The target is an mRNA interferase from unclassified Mycoplasmatales, possibly just one domain of it: MTEKLIRRGEVFWVDLPDSKGRELKEIHPCLVISNDRQNLFSPLITVMPITSLKAGDKIFPFQIFIQLKKESVILVDQIQTIDREKFLDRIAKVSEEIMEKVEKSLHITLSLKN

The starting binder is a 125-residue nanobody: EVQLVESGGGLVEAGGSLRLSCVASGLTSDTDAMAWFRQVPGQEREFVSHIIWYGGSTYYADSVKGRFTISRDNAKNAMYLQMNELKPDDTAVYYCAAGEVIISDTRPDIEWDFWGQGTQVTVSS

Backbone model:
Amino acid sequence: MTEKLIRRGEVFWVDLPDSKGRELKEIHPCLVISNDRQNLFSPLITVMPITSLKAGDKIFPFQIFIQLKKESVILVDQIQTIDREKFLDRIAKVSEEIMEKVEKSLHITLSLKN
Amino acid sequence: EVQLVESGGGLVEAGGSLRLSCVASGLTSDTDAMAWFRQVPGQEREFVSHIIWYGGSTYYADSVKGRFTISRDNAKNAMYLQMNELKPDDTAVYYCAAGEVIISDTRPDIEWDFWGQGTQVTVSS
């Protein structure tokens, strides 16, 4: 069985667990933020979900705008650790500029020091 | 190794139709999109159409919009271009390409890393 390659900066469809308990699982686009050593050797991958913007939606300072099929935001404050078996098809890779914005927002969100 | 093989080209009268096929082998996990380009000898390669795996999003050059349809068969690793209402100006070598989608805060960019050898389409008046 060929193992799926999952790398930092890639966006996948991911079968996320339903935090509300009784709803059907939903497949969401997710950005991989874990480093590639972890991605290679761990069954667990750390991601941020991506959600579509509706007309009139505001973008909060900790959300990073991206253009998928629809206008969307990366939810930097909703970090999740997901088993690699939940990863479905790859969607794309984000640009380095977007990853830099994600990293800056994460430092702020988690009050990280240099 | 990645290989892209085009077929379905030929000679057709103006107003006619052709269906091009591109069969891919050895595609890497980084392949997110495929495209058709065309080239007239002595001119630069011209974008025709692309399809992105995510959501099946398609895009067409203005010169072919409404006449050409791109589609994909995941099971066969194949991409197609249905060309209707062909014009003499559509005469060119048609190339299949495959690439990686890079998303940002603007229009996605696609890096076309792999190319086929091309198939000739000739439209007579």

The site combines hydrophobic target residues, including Trp13, Phe65, Leu68, Ile91 and Val94, with charged ones such as Glu10, Lys69, Arg90 and Lys101. The nanobody's CDR1 loop sits by Arg90, CDR2 by Lys69, and CDR3 runs along the target's backbone at Lys93 and Ser95. Residues are numbered sequentially along each chain, not by an antibody scheme.

All structures and binding effects here are computed, and none has been measured. Each design changes the parent sequence, meaning the best nanobody so far.

## Design 1: CDR1 and CDR2

Is Ser29→Arg/Asp30→Val/Ser57→Ile predicted to bind better than the starting sequence, worse, or the same?

Result: Better, and it becomes the parent sequence. Ser29 only grazes the target, whereas Arg29 packs against target Leu5 and forms a salt bridge with Glu10, despite the positive Arg7 and Arg90 nearby. Val30 trades a salt bridge to Arg90 for packing and removes a negative charge beside Glu10. Ile57 turns a glancing contact with target Lys69 into packing. Any of the three could contribute.

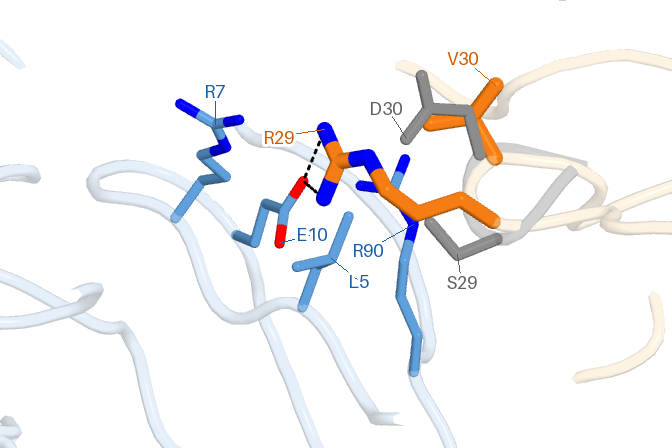
Ser29→Arg/Asp30→Val near Leu5, Arg7, Glu10 and Arg90, with old side chains gray, new ones orange and target residues blue. Each close-up shows one of several predicted models, with close polar atoms joined by dashes; the text follows the consensus of the predictions, so the two can differ.

## Design 2: All three loops

After Asp32→Gln/Tyr54→Phe/Asp105→Gly, is the binder expected to attach better?

Result: No, far less well, and it cannot be placed reliably. In the parent, Asp32 pairs with target Arg90, Tyr54 lies against Trp13, Leu68, Lys69 and Ile91, and Asp105 packs on Phe65 while pairing with Lys101. Removing two salt bridges at once is a plausible cause.

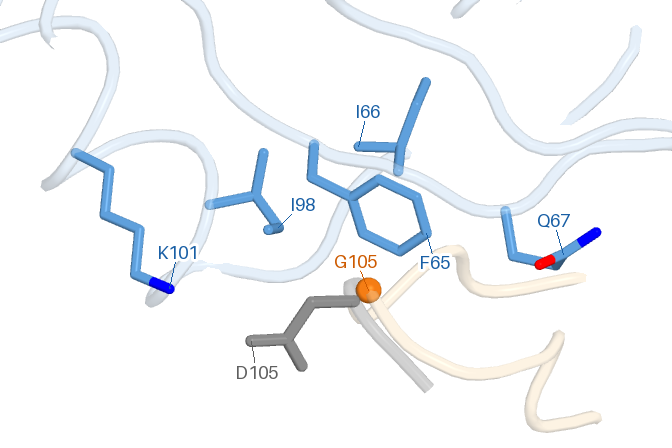
Asp105→Gly near target Phe65 and Lys101.

## Design 3: CDR1 and CDR3

Does Arg29→Ser/Asp105→Gly affect predicted binding?

Result: It seems to: binding weakens sharply, leaving no trustworthy pose. Neither small replacement can supply the parent's salt bridges to target Glu10 and Lys101. The starting binder manages with Ser29, which puts some suspicion on Gly105.

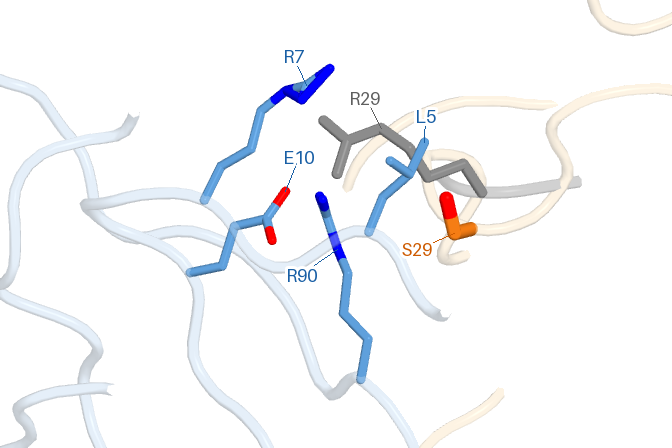
Arg29→Ser near target Leu5, Glu10 and Arg90.

## Design 4: Acidic positions and a neighbor

Is Asp32→Glu/Ser104→Tyr/Asp105→Pro predicted to bind better, worse, or the same?

Result: Far worse, with no dependable placement. Glu32 keeps the charge that meets target Arg90 but lengthens its reach. Tyr104 adds bulk where serine makes a backbone hydrogen bond with target Gln67. Proline cannot pair with Lys101 and may also distort the loop.

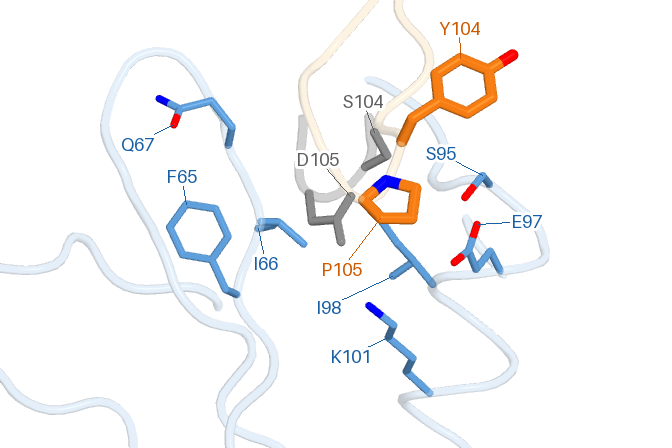
Ser104→Tyr/Asp105→Pro near target Phe65, Gln67 and Lys101.

## Design 5: CDR1 and CDR2

Should we expect tighter attachment after Asp32→Gln/Gly55→Glu?

Result: No, the prediction is much weaker. Glu55 replaces glycine's backbone hydrogen bond to target Lys69 with packing and a salt bridge. Neutral Gln32, however, loses the salt bridge to Arg90 and only brushes that patch. Binder Tyr54 also lets go of Leu68 and Lys69, and binder Glu100 stops packing on Arg90. The new charge pair apparently cannot offset these losses.

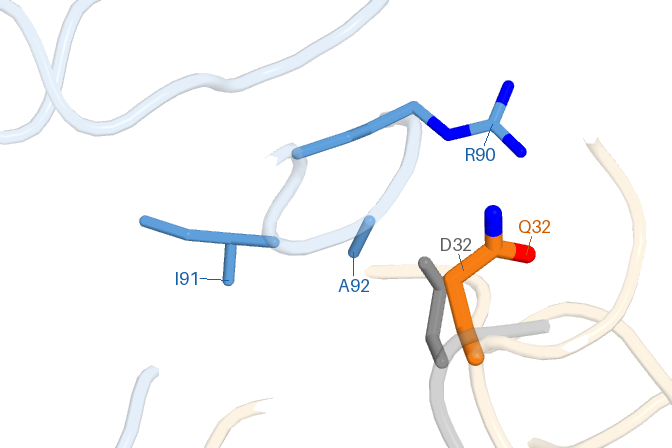
Asp32→Gln near target Arg90, Ile91 and Ala92.

## Design 6: CDR1 and CDR3

Does Arg29→His/Asp32→Gly/Ile102→Tyr alter computed binding?

Result: It seems to: binding drops steeply and the pose is uncertain. Shorter, mostly neutral histidine is a poor partner for target Glu10, and glycine offers Arg90 no charge. Tyr102 puts a large ring where isoleucine rests on target Lys93 and Ser95. Their separate costs are unknown.

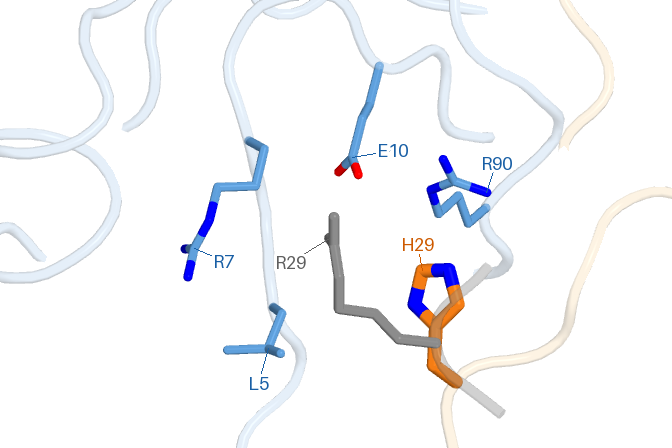
Arg29→His near target Leu5, Glu10 and Arg90.

## Design 7: CDR2 and CDR3

Is Gly55→Glu/Ile103→Leu modelled as better than the parent, worse, or the same?

Result: Better, and both changes are carried forward. Leu103 keeps isoleucine's backbone hydrogen bonds to target Lys93 and Ser95 and its packing on Leu68 and Val94, while adding Ile66 and Ala92. Branching farther from the backbone may suit this hydrophobic patch. Glu55 packs on target Lys69, this time without a salt bridge. Its presence here suggests that Gln32 is the larger problem in design 5.

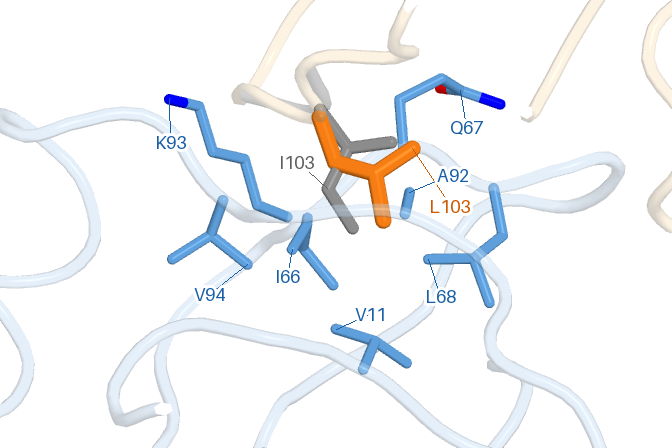
Ile103→Leu among target Ile66, Leu68, Ala92 and Val94.

## Design 8: Neighbors in CDR3

After Leu103→Ile/Ser104→Ile, is the binder predicted to attach better?

Result: No, far less well, and no convincing complex emerges. Position 103 gives up the leucine that reaches target Ile66, but earlier parents tolerate isoleucine there. That points tentatively to Ile104, whose bulk, like tyrosine's, might disturb the backbone bond with target Gln67.

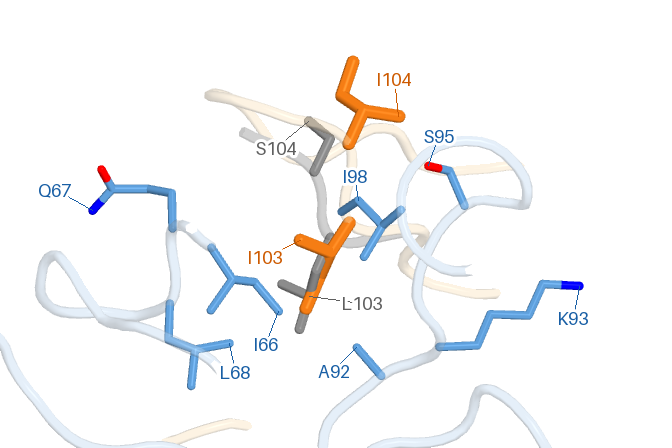
Leu103→Ile/Ser104→Ile near target Ile66, Gln67 and Leu68.

## Design 9: All three loops

Does Arg29→Gly/Tyr54→Asp/Glu100→Gly affect predicted binding?

Result: It seems to: binding weakens greatly, with no reliable pose. In this parent, Arg29 pairs with target Glu10 and hydrogen-bonds to the Leu5 backbone, while Glu100 pairs with Arg90 and Lys93. Glycines remove both side chains. Asp54 swaps the ring lying on target Trp13, Leu68 and Ile91 for a charge, probably a poor match for that greasy surface.

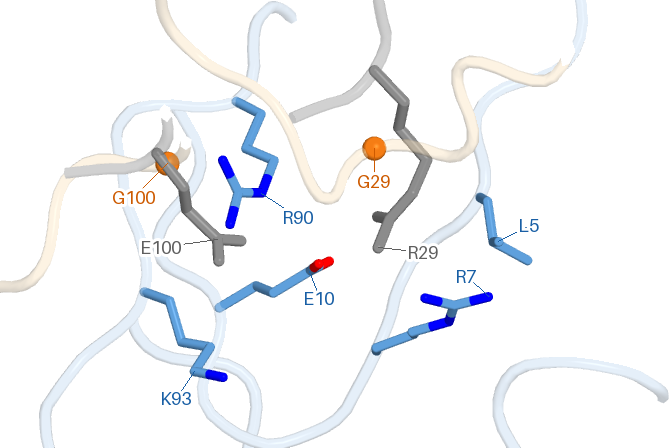
Arg29→Gly/Glu100→Gly near target Glu10, Arg90 and Lys93.

## Design 10: Within CDR3

Is Leu103→Val/Asp105→Gly expected to bind better, worse, or the same?

Result: Far worse. Val103 keeps leucine's packing partners and backbone bonds. Gly105 loses both the packing on target Phe65 and the salt bridge to Lys101, and binder Arg29 loses its hydrogen bond to Leu5. The contacts implicate position 105, though valine may also fill its space less well.

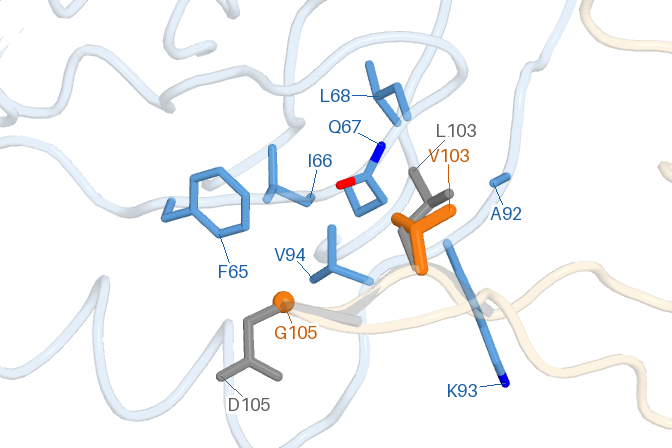
Leu103→Val/Asp105→Gly near target Phe65, Ile66, Leu68 and Val94.

## Design 11: CDR1 and CDR3

Is attachment predicted to improve after Asp32→Glu/Ile102→Leu?

Result: No, it falls a long way, and the binder's position is unresolved. Both changes are conservative, so the parent's contacts offer no clear explanation. Perhaps the salt bridge to target Arg90 needs aspartate's length, or the surface at Lys93 and Ser95 needs isoleucine's shape.

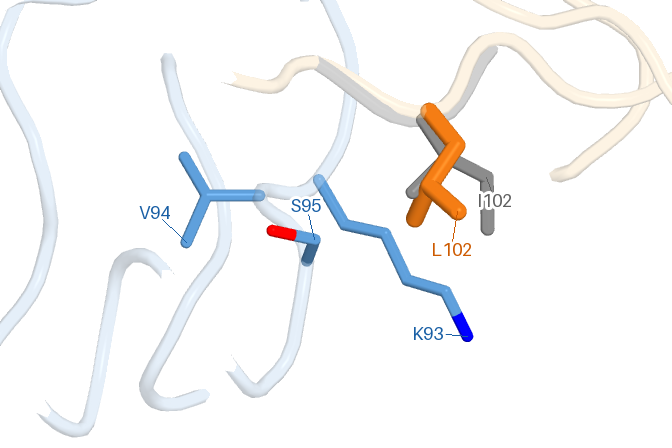
Ile102→Leu near target Lys93, Val94 and Ser95.

## Design 12: CDR1 and CDR3

Does Arg29→Ser/Ser104→Ile make a difference to modelled binding?

Result: It seems to: binding is much weaker, without a credible pose. Serine cannot reproduce arginine's reach to target Leu5 and Glu10, and Ile104 again adds bulk beside Gln67. Both substitutions have already appeared in poorly rated designs, so either could matter.

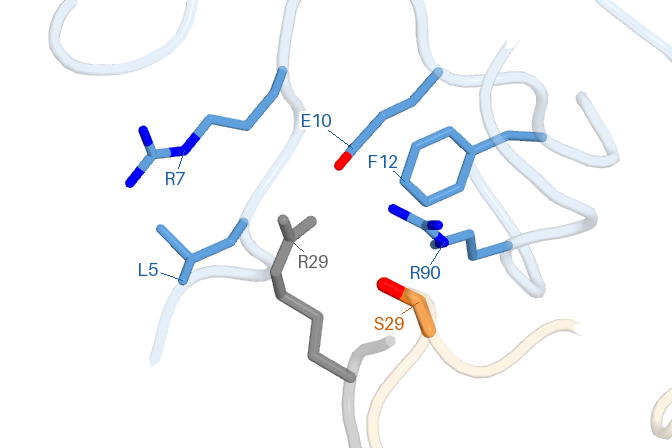
Arg29→Ser near target Leu5, Glu10 and Arg90, with the variant laid onto the parent's pose.

## Design 13: CDR1 and CDR2

Is Asp32→Phe/Ile57→Arg predicted to bind better, worse, or the same?

Result: Far worse. Phe32 packs against target Arg90 and Ile91 but cannot form aspartate's salt bridge. Arg57 hardly meets target Lys69, another positive side chain, where isoleucine packs against it. Binder Arg29 also pulls away from Leu5. The added aromatic contact appears too little to compensate.

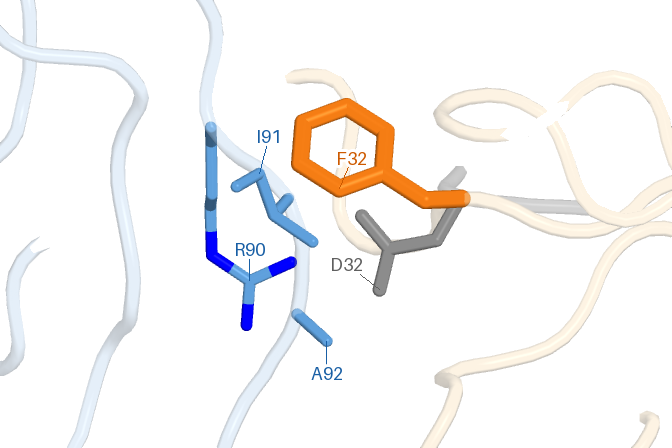
Asp32→Phe near target Arg90, Ile91 and Ala92.

## Design 14: CDR2 and CDR3

After Tyr54→Phe/Thr106→Ala, is the binder expected to attach better?

Result: Yes, it attaches better in the prediction and becomes the parent sequence. Phe54 packs on the same target residues as tyrosine, Trp13, Leu68 and Ile91, while Ala106, like threonine, only skims Gln67. The contacts don't explain the gain, although shedding a hydroxyl may suit the hydrophobic patch. Phe54 now looks an unlikely culprit in design 2.

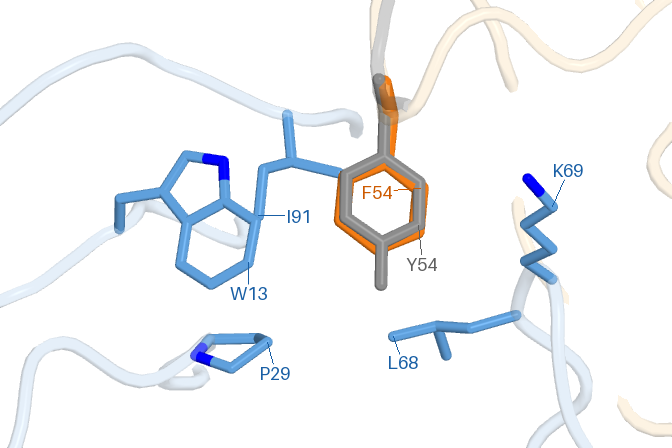
Tyr54→Phe near target Trp13, Leu68 and Ile91.

## Design 15: CDR1 and CDR3

Does Arg29→Gly/Leu103→Val affect computed binding?

Result: It seems to: binding weakens severely. Gly29 loses target Leu5 and Glu10 and merely grazes Arg90. Binder Val30 stops packing on Arg90, and binder Phe54 on Trp13 and Leu68. Val103 retains leucine's contacts and adds Leu68, so losing arginine is the more visible problem, though valine is not cleared.

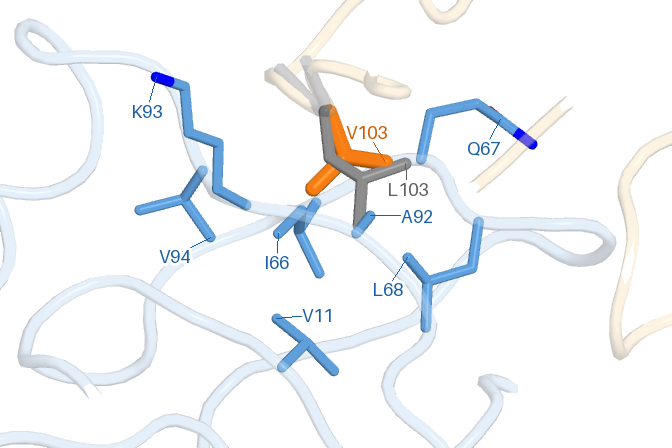
Leu103→Val among target Ile66, Leu68, Ala92 and Val94.

## Design 16: Charged positions

Is Arg29→Glu/Asp105→Gly predicted to bind better, worse, or the same?

Result: Far worse. Glu29 might seem suited to target Arg7 and Arg90, but it makes only faint contact and forfeits the Glu10 salt bridge. Gly105 again gives up packing on target Phe65 and pairing with Lys101. Binder Asp32 gains packing on Ile91 while Val30 loses it on Arg90, which probably does little to replace two salt bridges.

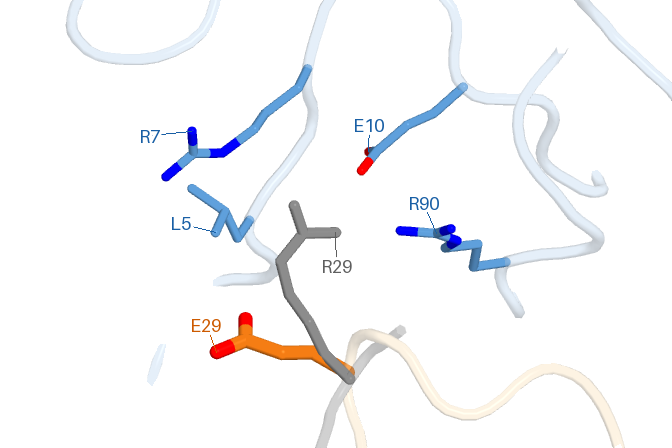
Arg29→Glu near target Leu5, Arg7, Glu10 and Arg90.

## What this target wants

The best sequence is design 14, which has a confidently modelled interface and is predicted to bind far better than the start. It carries Ser29→Arg/Asp30→Val/Tyr54→Phe/Gly55→Glu/Ser57→Ile/Ile103→Leu/Thr106→Ala.

Its sequence is: EVQLVESGGGLVEAGGSLRLSCVASGLTRVTDAMAWFRQVPGQEREFVSHIIWFEGITYYADSVKGRFTISRDNAKNAMYLQMNELKPDDTAVYYCAAGEVILSDARPDIEWDFWGQGTQVTVSS

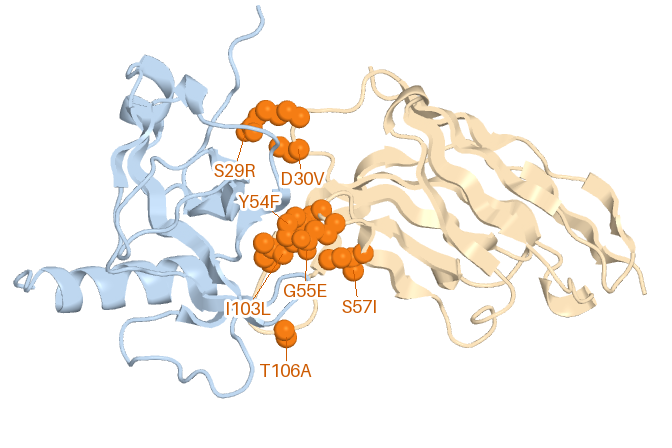
The final complex, with the target pale blue, the binder pale orange and side chains that differ from the start as orange spheres.

The predictions favor a CDR3 whose backbone hydrogen-bonds to target Lys93, Ser95 and Gln67 through binder positions 101, 103 and 104, with isoleucine at 102, leucine at 103 and a small serine at 104. Around it, they favor well-placed charges: Arg29 for target Glu10, Asp32 and Glu100 for Arg90, and Asp105 for Lys101. Packing completes the interface, with Phe54 on target Trp13, Leu68 and Ile91, Val30 on Arg90, and Glu55 and Ile57 on Lys69.

They disfavor designs that remove those salt bridges, replace Asp32 even with glutamate, enlarge position 104, swap Ile102, shrink 103 to valine, or put aspartate at 54 or arginine at 57. Every design combines several changes, so these single-position preferences remain inferences.